Mutational analysis of a minibinder against a MarR family transcriptional regulator

The target was a MarR family transcriptional regulator from Alphaproteobacteria.

Target sequence: MHMLGRLRAKHFYTPVMADRAMDVMLSLFVGELQSSPVSDTALAVGNMLSPEEATAVIDRLVQAGLVAVSGEEPERRTVGLTPLGSARMRSYVSDYPDV

Starting binder sequence: SKIRSLISYFKKKREKYFSLVQELYDDVNDGDDDDDDVEIVEEAFKYINRFFRRLIISLLKFFLKNS

This is the structural model for those sequences.
Amino acid sequence: MHMLGRLRAKHFYTPVMADRAMDVMLSLFVGELQSSPVSDTALAVGNMLSPEEATAVIDRLVQAGLVAVSGEEPERRTVGLTPLGSARMRSYVSDYPDV
Amino acid sequence: SKIRSLISYFKKKREKYFSLVQELYDDVNDGDDDDDDVEIVEEAFKYINRFFRRLIISLLKFFLKNS
Repeated sequence: MHMLGRLRAKHFYTPVMADRAMDVMLSLFVGELQSSPVSDTALAVGNMLSPEEATAVIDRLVQAGLVAVSGEEPERRTVGLTPLGSARMRSYVSDYPDV
Repeated sequence: SKIRSLISYFKKKREKYFSLVQELYDDVNDGDDDDDDVEIVEEAFKYINRFFRRLIISLLKFFLKNS
């Protein structure tokens, strides 16, 4: 049924949004390892996200307890991993298959 | 840093390959979508995502081992 095919394509774009969250987490993990603060603007640019997309992803990660933001100025806030977020990323990278 | 730049480069390349797959899908789809065409596209996106994720993680593992 052609309508189901189009709906599946639409749902495929939804899994791409989940990959965006992992992309942001990877960026924050690199920032942590290099002791280099990461702004929400840098996350948006480095991950090819609009400001709105970046905010949505960051807010979801904050709500999940993986990310924290600091600072008062829009687009200049510092974003970092919480202790839970850091532990999750270290386990993820360590456990990732080598092959 | 070089690591941050290289990871960003891999993410950009991944997106370029996603766009190429979408263009190929649009070219062969004459407005008549079926389950086989959608499945092929989904598998291509999964493969591309897995390929570049492996590259990024391998780089991070190397960095962790040498830091």

All structures, and all gains, losses and neutral effects, were computed rather than measured.

Modelling Arg54Phe in the starting binder suggested essentially unchanged binding to the target. Arg54, in the binder's second helix, had rested against target Val99 and hydrogen-bonded to its backbone. Phenylalanine lost that bond but lay against target Tyr96 as well as Val99, perhaps an even exchange. The starting design remained the current lead.

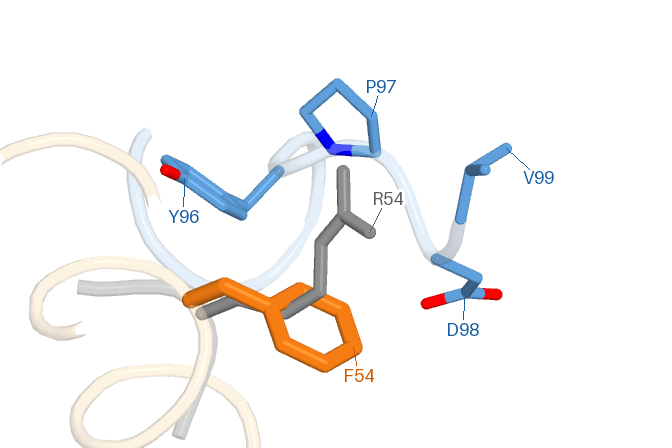
Arg54Phe near target Tyr96 and Val99, with the old side chain gray, the new one orange and the target's residues blue. Throughout, dashed lines are the polar contacts of just the one model drawn; the description keeps to bonds found in a majority of the models.

With Ile3Gln, the predicted association with the target deteriorated sharply, and the mutation was dropped. Ile3, in the binder's first helix, had only grazed target Val30 and Gln34, yet the mutant could not be placed reliably on the target. Such light contacts did not explain so large a loss.

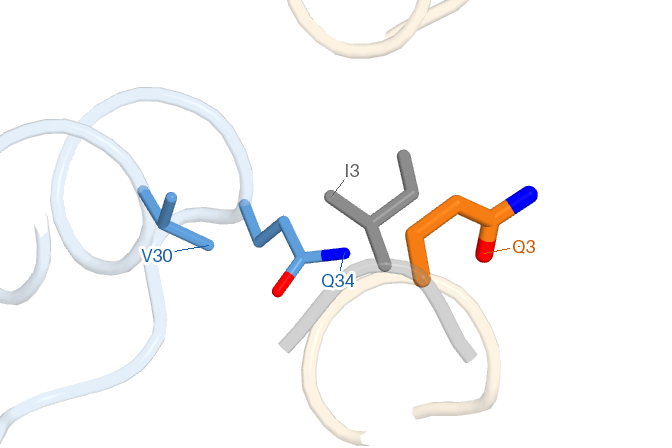
Ile3Gln laid onto the earlier design's pose, with target Val30 and Gln34.

The sequence containing Gln22Phe+Leu64Met was predicted to bind more tightly and became the current lead. In the first helix, Gln22 had made no lasting contact, whereas phenylalanine reached target Leu7. In the second, methionine kept leucine's contacts with target Phe29 and Leu33. The added hydrophobic contact was a plausible source of the gain, but the mutations were not tested separately.

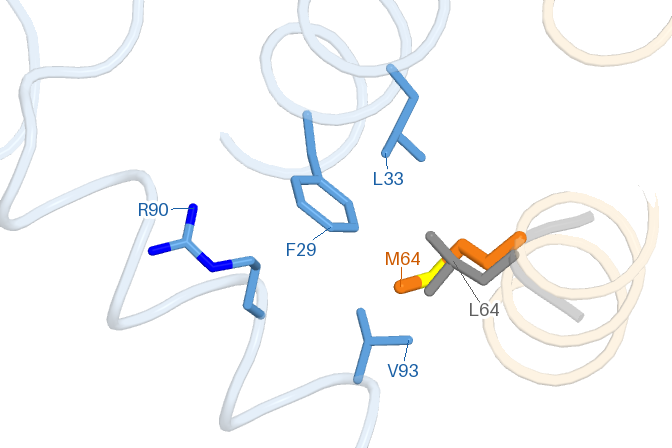
Leu64Met with target Phe29, Leu33, Arg90 and Val93.

Taken alone, the Ser58Leu mutant was expected to bind about as tightly as the current lead, and it was not kept. Neither side chain at this second-helix position engaged the target consistently, so the extra hydrophobic surface apparently had no partner.

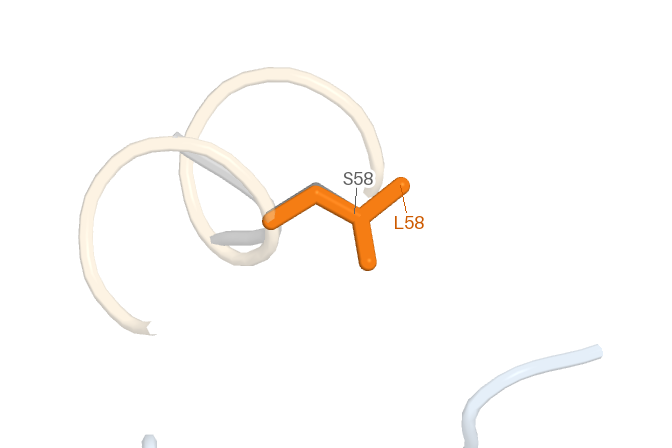
Ser58Leu, with no target residue close enough to be drawn.

The binder with Glu42Phe+Ser58Leu roughly matched the current lead in predicted binding and was set aside. Phe42, in the second helix, lay against target Phe12 as glutamate had, and Leu58 brushed target Asp98. Elsewhere, binder Phe22 lost target Leu7, and binder Arg53 lost a hydrogen bond to target Tyr92, without evident net cost.

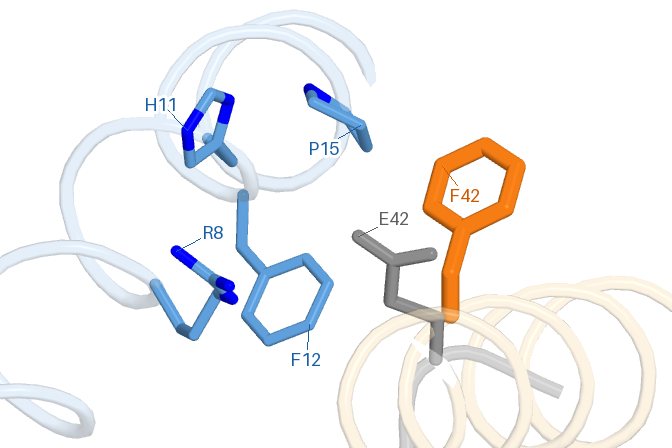
Glu42Phe with target Arg8, His11, Phe12 and Pro15.

With Asn49His, the binder's modelled grip stayed about the same, and Asn49 was retained. Both side chains hydrogen-bonded from the second helix to target Asp19, so histidine seemed able to fill the same polar role in this background.

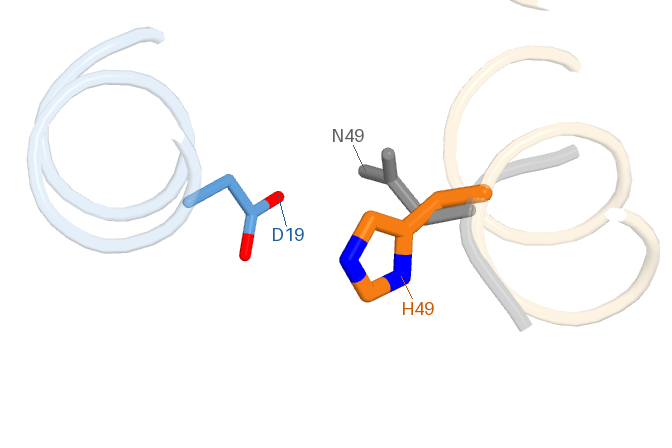
Asn49His with target Asp19.

Modelling Phe63Leu suggested better binding, and this mutant became the current lead. Leucine, near the end of the second helix, preserved the contacts with target Leu33 and Gln34. Its neighbors gained partners: binder Leu60 reached target Phe29, and binder Met64 reached target Arg90 and Val93. Removing the bulky ring may have let this end of the helix settle more closely.

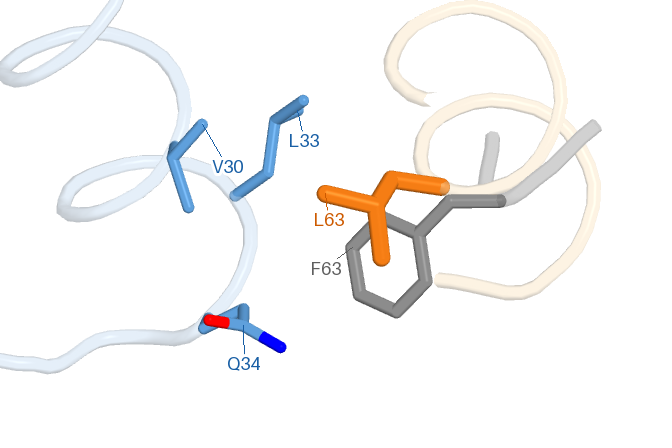
Phe63Leu with target Val30, Leu33 and Gln34.

With Phe45Lys+Lys61Val, the computed association weakened, and both second-helix mutations were discarded. Lys45 did not maintain phenylalanine's contact with target Phe12, which binder Val41 also lost. Lys61 had lain against target Val93, hydrogen-bonded to the backbone of target Tyr96 and formed a salt bridge with target Asp98; the short, uncharged valine only skimmed Val93. Either the hydrophobic or the polar losses could have been responsible.

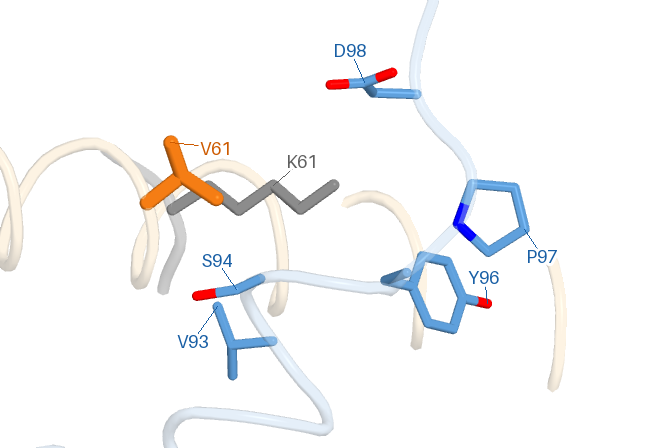
Lys61Val with target Val93, Tyr96 and Asp98.

The sequence containing Phe22Leu+Ile57Thr was predicted to bind far more loosely and was not kept. In the current lead, Phe22 sat among target Leu4, Leu7, Arg8 and Phe12, while Ile57, in the second helix, met target Tyr92, Val93 and Tyr96. The mutant had no dependable bound arrangement. A smaller side chain at 22 and a more polar one at 57 may have undermined these largely hydrophobic patches, though their shares were unresolved.

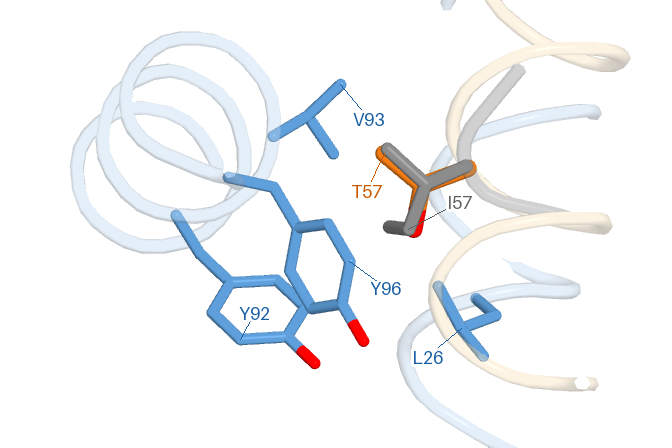
Ile57Thr laid onto the earlier design's pose, with target Leu26, Tyr92, Val93 and Tyr96.

On its own, Asp33Gly was expected to leave binding about as tight as before, and the current lead stood. This binder loop position gave up a salt bridge with target Arg6 for a faint contact with target Met3, while binder Val38 gained target Leu7. The salt bridge appeared dispensable, or its loss was offset.

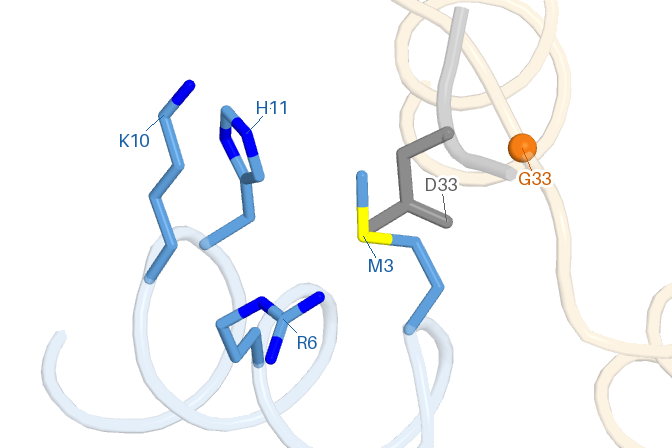
Asp33Gly with target Met3, Arg6, Lys10 and His11.

The binder with Glu42Phe alone was computed to match the current lead and did not replace it. Glutamate had rested on target Phe12, whereas the ring found no stable partner, suggesting that this contact contributed little.

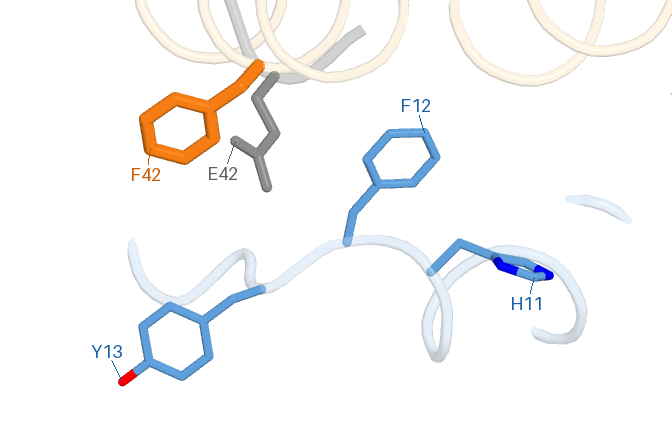
Glu42Phe with target His11, Phe12 and Tyr13.

With Arg4Ser+Ser67Glu, the binder was predicted to grip the target better and became the current lead. In the first helix, arginine's hydrogen bond to target Ser36 gave way to serine's marginal contacts with target Val30 and Gln34. At the binder's C-terminus, Ser67 had only grazed target Leu33, whereas glutamate formed a salt bridge with target Arg90. This charge pairing was a likely contributor, although neither mutation was isolated.

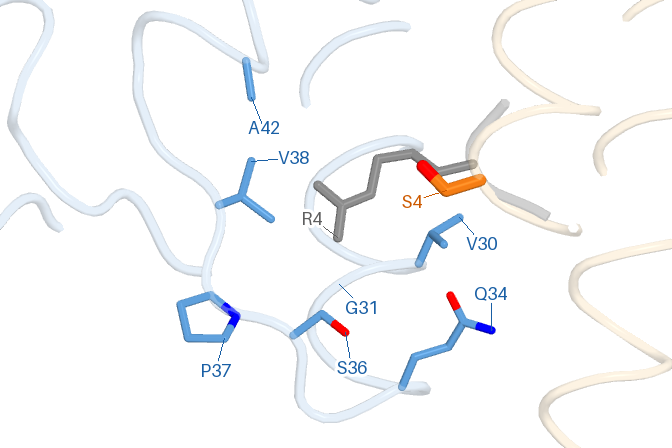
Arg4Ser with target Val30, Gln34 and Ser36.

Modelling Tyr9Lys+Glu42Phe suggested unchanged binding, and neither mutation was carried forward. Position 9, in the first helix, made no persistent target contact as tyrosine or lysine. Phe42 simply took over glutamate's contact with target Phe12.

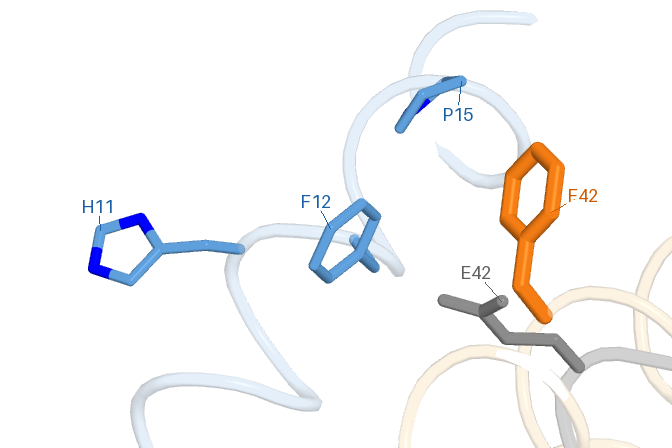
Glu42Phe with target His11, Phe12 and Pro15.

With Glu42Phe alone in the updated lead, the predicted association seemed to hold, and glutamate again stayed. The binder shifted, and position 42 moved from target Phe12 to Tyr13, which binder Phe45 also reached. Binder Phe22 exchanged target Arg8 and Phe12 for Lys10. The gains and losses apparently balanced.

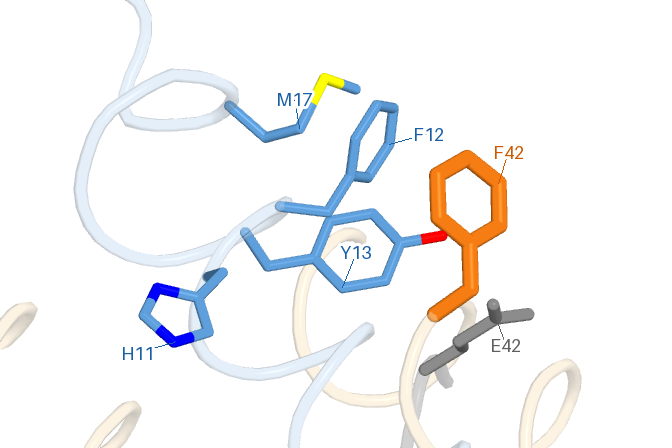
Glu42Phe with target His11, Phe12, Tyr13 and Met17.

The sequence containing Ser4Ala bound with about the same computed tightness and was not adopted. Serine had lightly touched target Val30 and Gln34, and alanine brushed only Val30, implying that the hydroxyl added little.

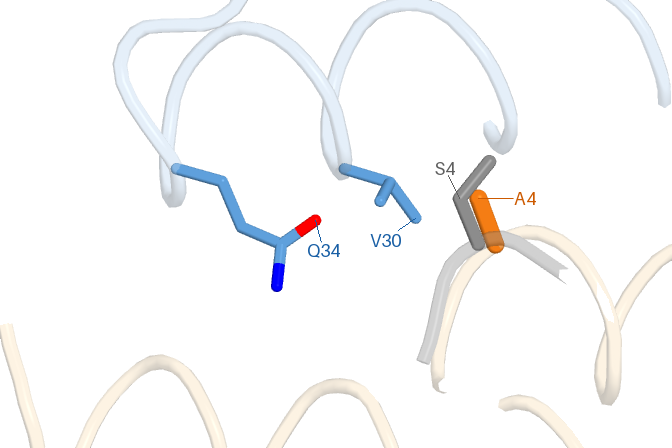
Ser4Ala with target Val30 and Gln34.

Taken alone, the Ile7Leu mutant was expected to bind as tightly as the current lead, which was retained. Ile7, in the first helix, had scarcely reached target Val30, whereas leucine settled against target Ser27 and Val30. Losses elsewhere may have cancelled this gain, including the hydrogen bond from binder Asn49 to target Asp19 and the contact of binder Leu60 with target Val30.

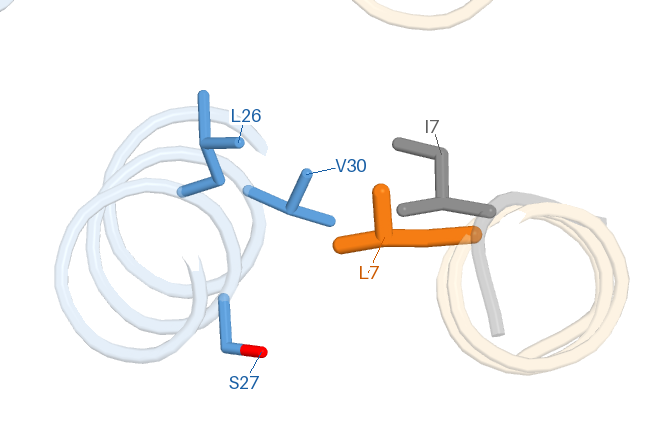
Ile7Leu with target Leu26, Ser27 and Val30.

The binder with Ile7Leu+Asn49His fell far below the current lead in predicted binding and was rejected. Leu7 again met target Val30, but the binder shifted, and His49 hydrogen-bonded to target Asp23 in place of Asp19. Binder Lys11 lost its packing and backbone hydrogen bond with Asp23, and binder Ser1 lost its bond to target Gln34. Each mutation had been neutral alone, Asn49His in an earlier lead, so individually tolerated changes seemed to have disrupted the polar network when combined in this background.

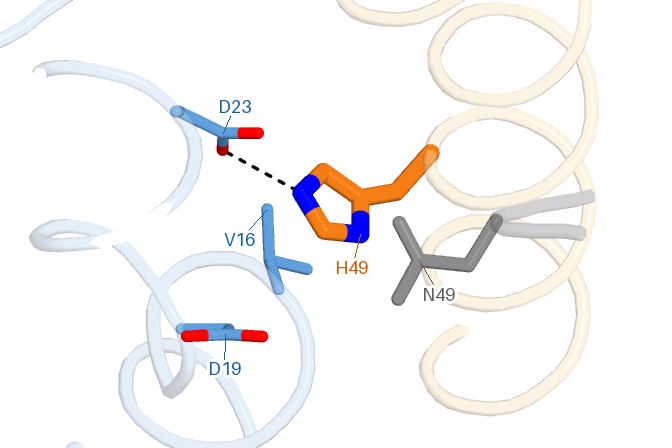
Asn49His with target Val16, Asp19 and Asp23.

With Arg14Lys+Glu42Phe, the modelled grip was worse, and the mutant was not kept. Arg14, in the first helix, had formed a salt bridge with target Asp23, and lysine paired with both Asp19 and Asp23. However, binder Glu15 now lay near those same negative charges. Phe42 met target Phe12 and Pro15, while binder Phe45 lost Phe12. Because Glu42Phe alone had been neutral in this lead, Arg14Lys or the combination was implicated, possibly through charge repulsion and lost aromatic packing.

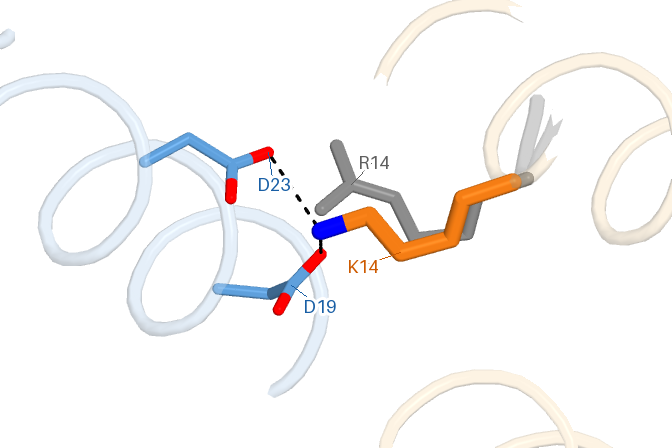
Arg14Lys with target Asp19 and Asp23.

The best design carried Arg4Ser+Gln22Phe+Phe63Leu+Leu64Met+Ser67Glu. It was predicted to bind far better than the starting binder, and its interface was modelled with confidence.

Final binder sequence: SKISSLISYFKKKREKYFSLVFELYDDVNDGDDDDDDVEIVEEAFKYINRFFRRLIISLLKFLMKNE

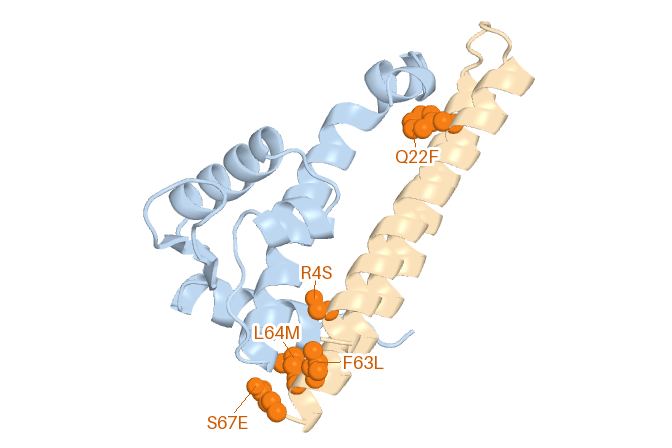
The final complex, with the target pale blue, the binder pale orange and the side chains that differ from the start as orange spheres.

Overall, the predictions favored hydrophobic contacts on either side of a polar center. On one side, aromatic binder residues Phe22 and Phe45, supported by Tyr25, Val38 and Val41, covered the patch around target Leu7 and Phe12. On the other, nonaromatic hydrophobic side chains at binder Ile56, Ile57, Leu60, Leu63 and Met64 covered target Leu26, Phe29, Leu33 and Val93, with leucine preferred to phenylalanine at 63. In the center, positively charged binder Lys11, Arg14 and Arg53 gathered around target Asp23, and binder Asn49 hydrogen-bonded to target Asp19. The favored design also paired binder Lys61 with target Asp98 and binder Glu67 with target Arg90, and a small residue sufficed at binder position 4.

The predictions argued against glutamine in place of binder Ile3, and against the paired mutations that shrank or made polar the side chains at 22 and 57, or removed the ring at 45 and the charge at 61. They also disfavored combinations that disturbed the network around target Asp23 or brought an acidic side chain near it. Extra hydrophobic bulk at binder positions 42, 54 and 58 offered no predicted benefit.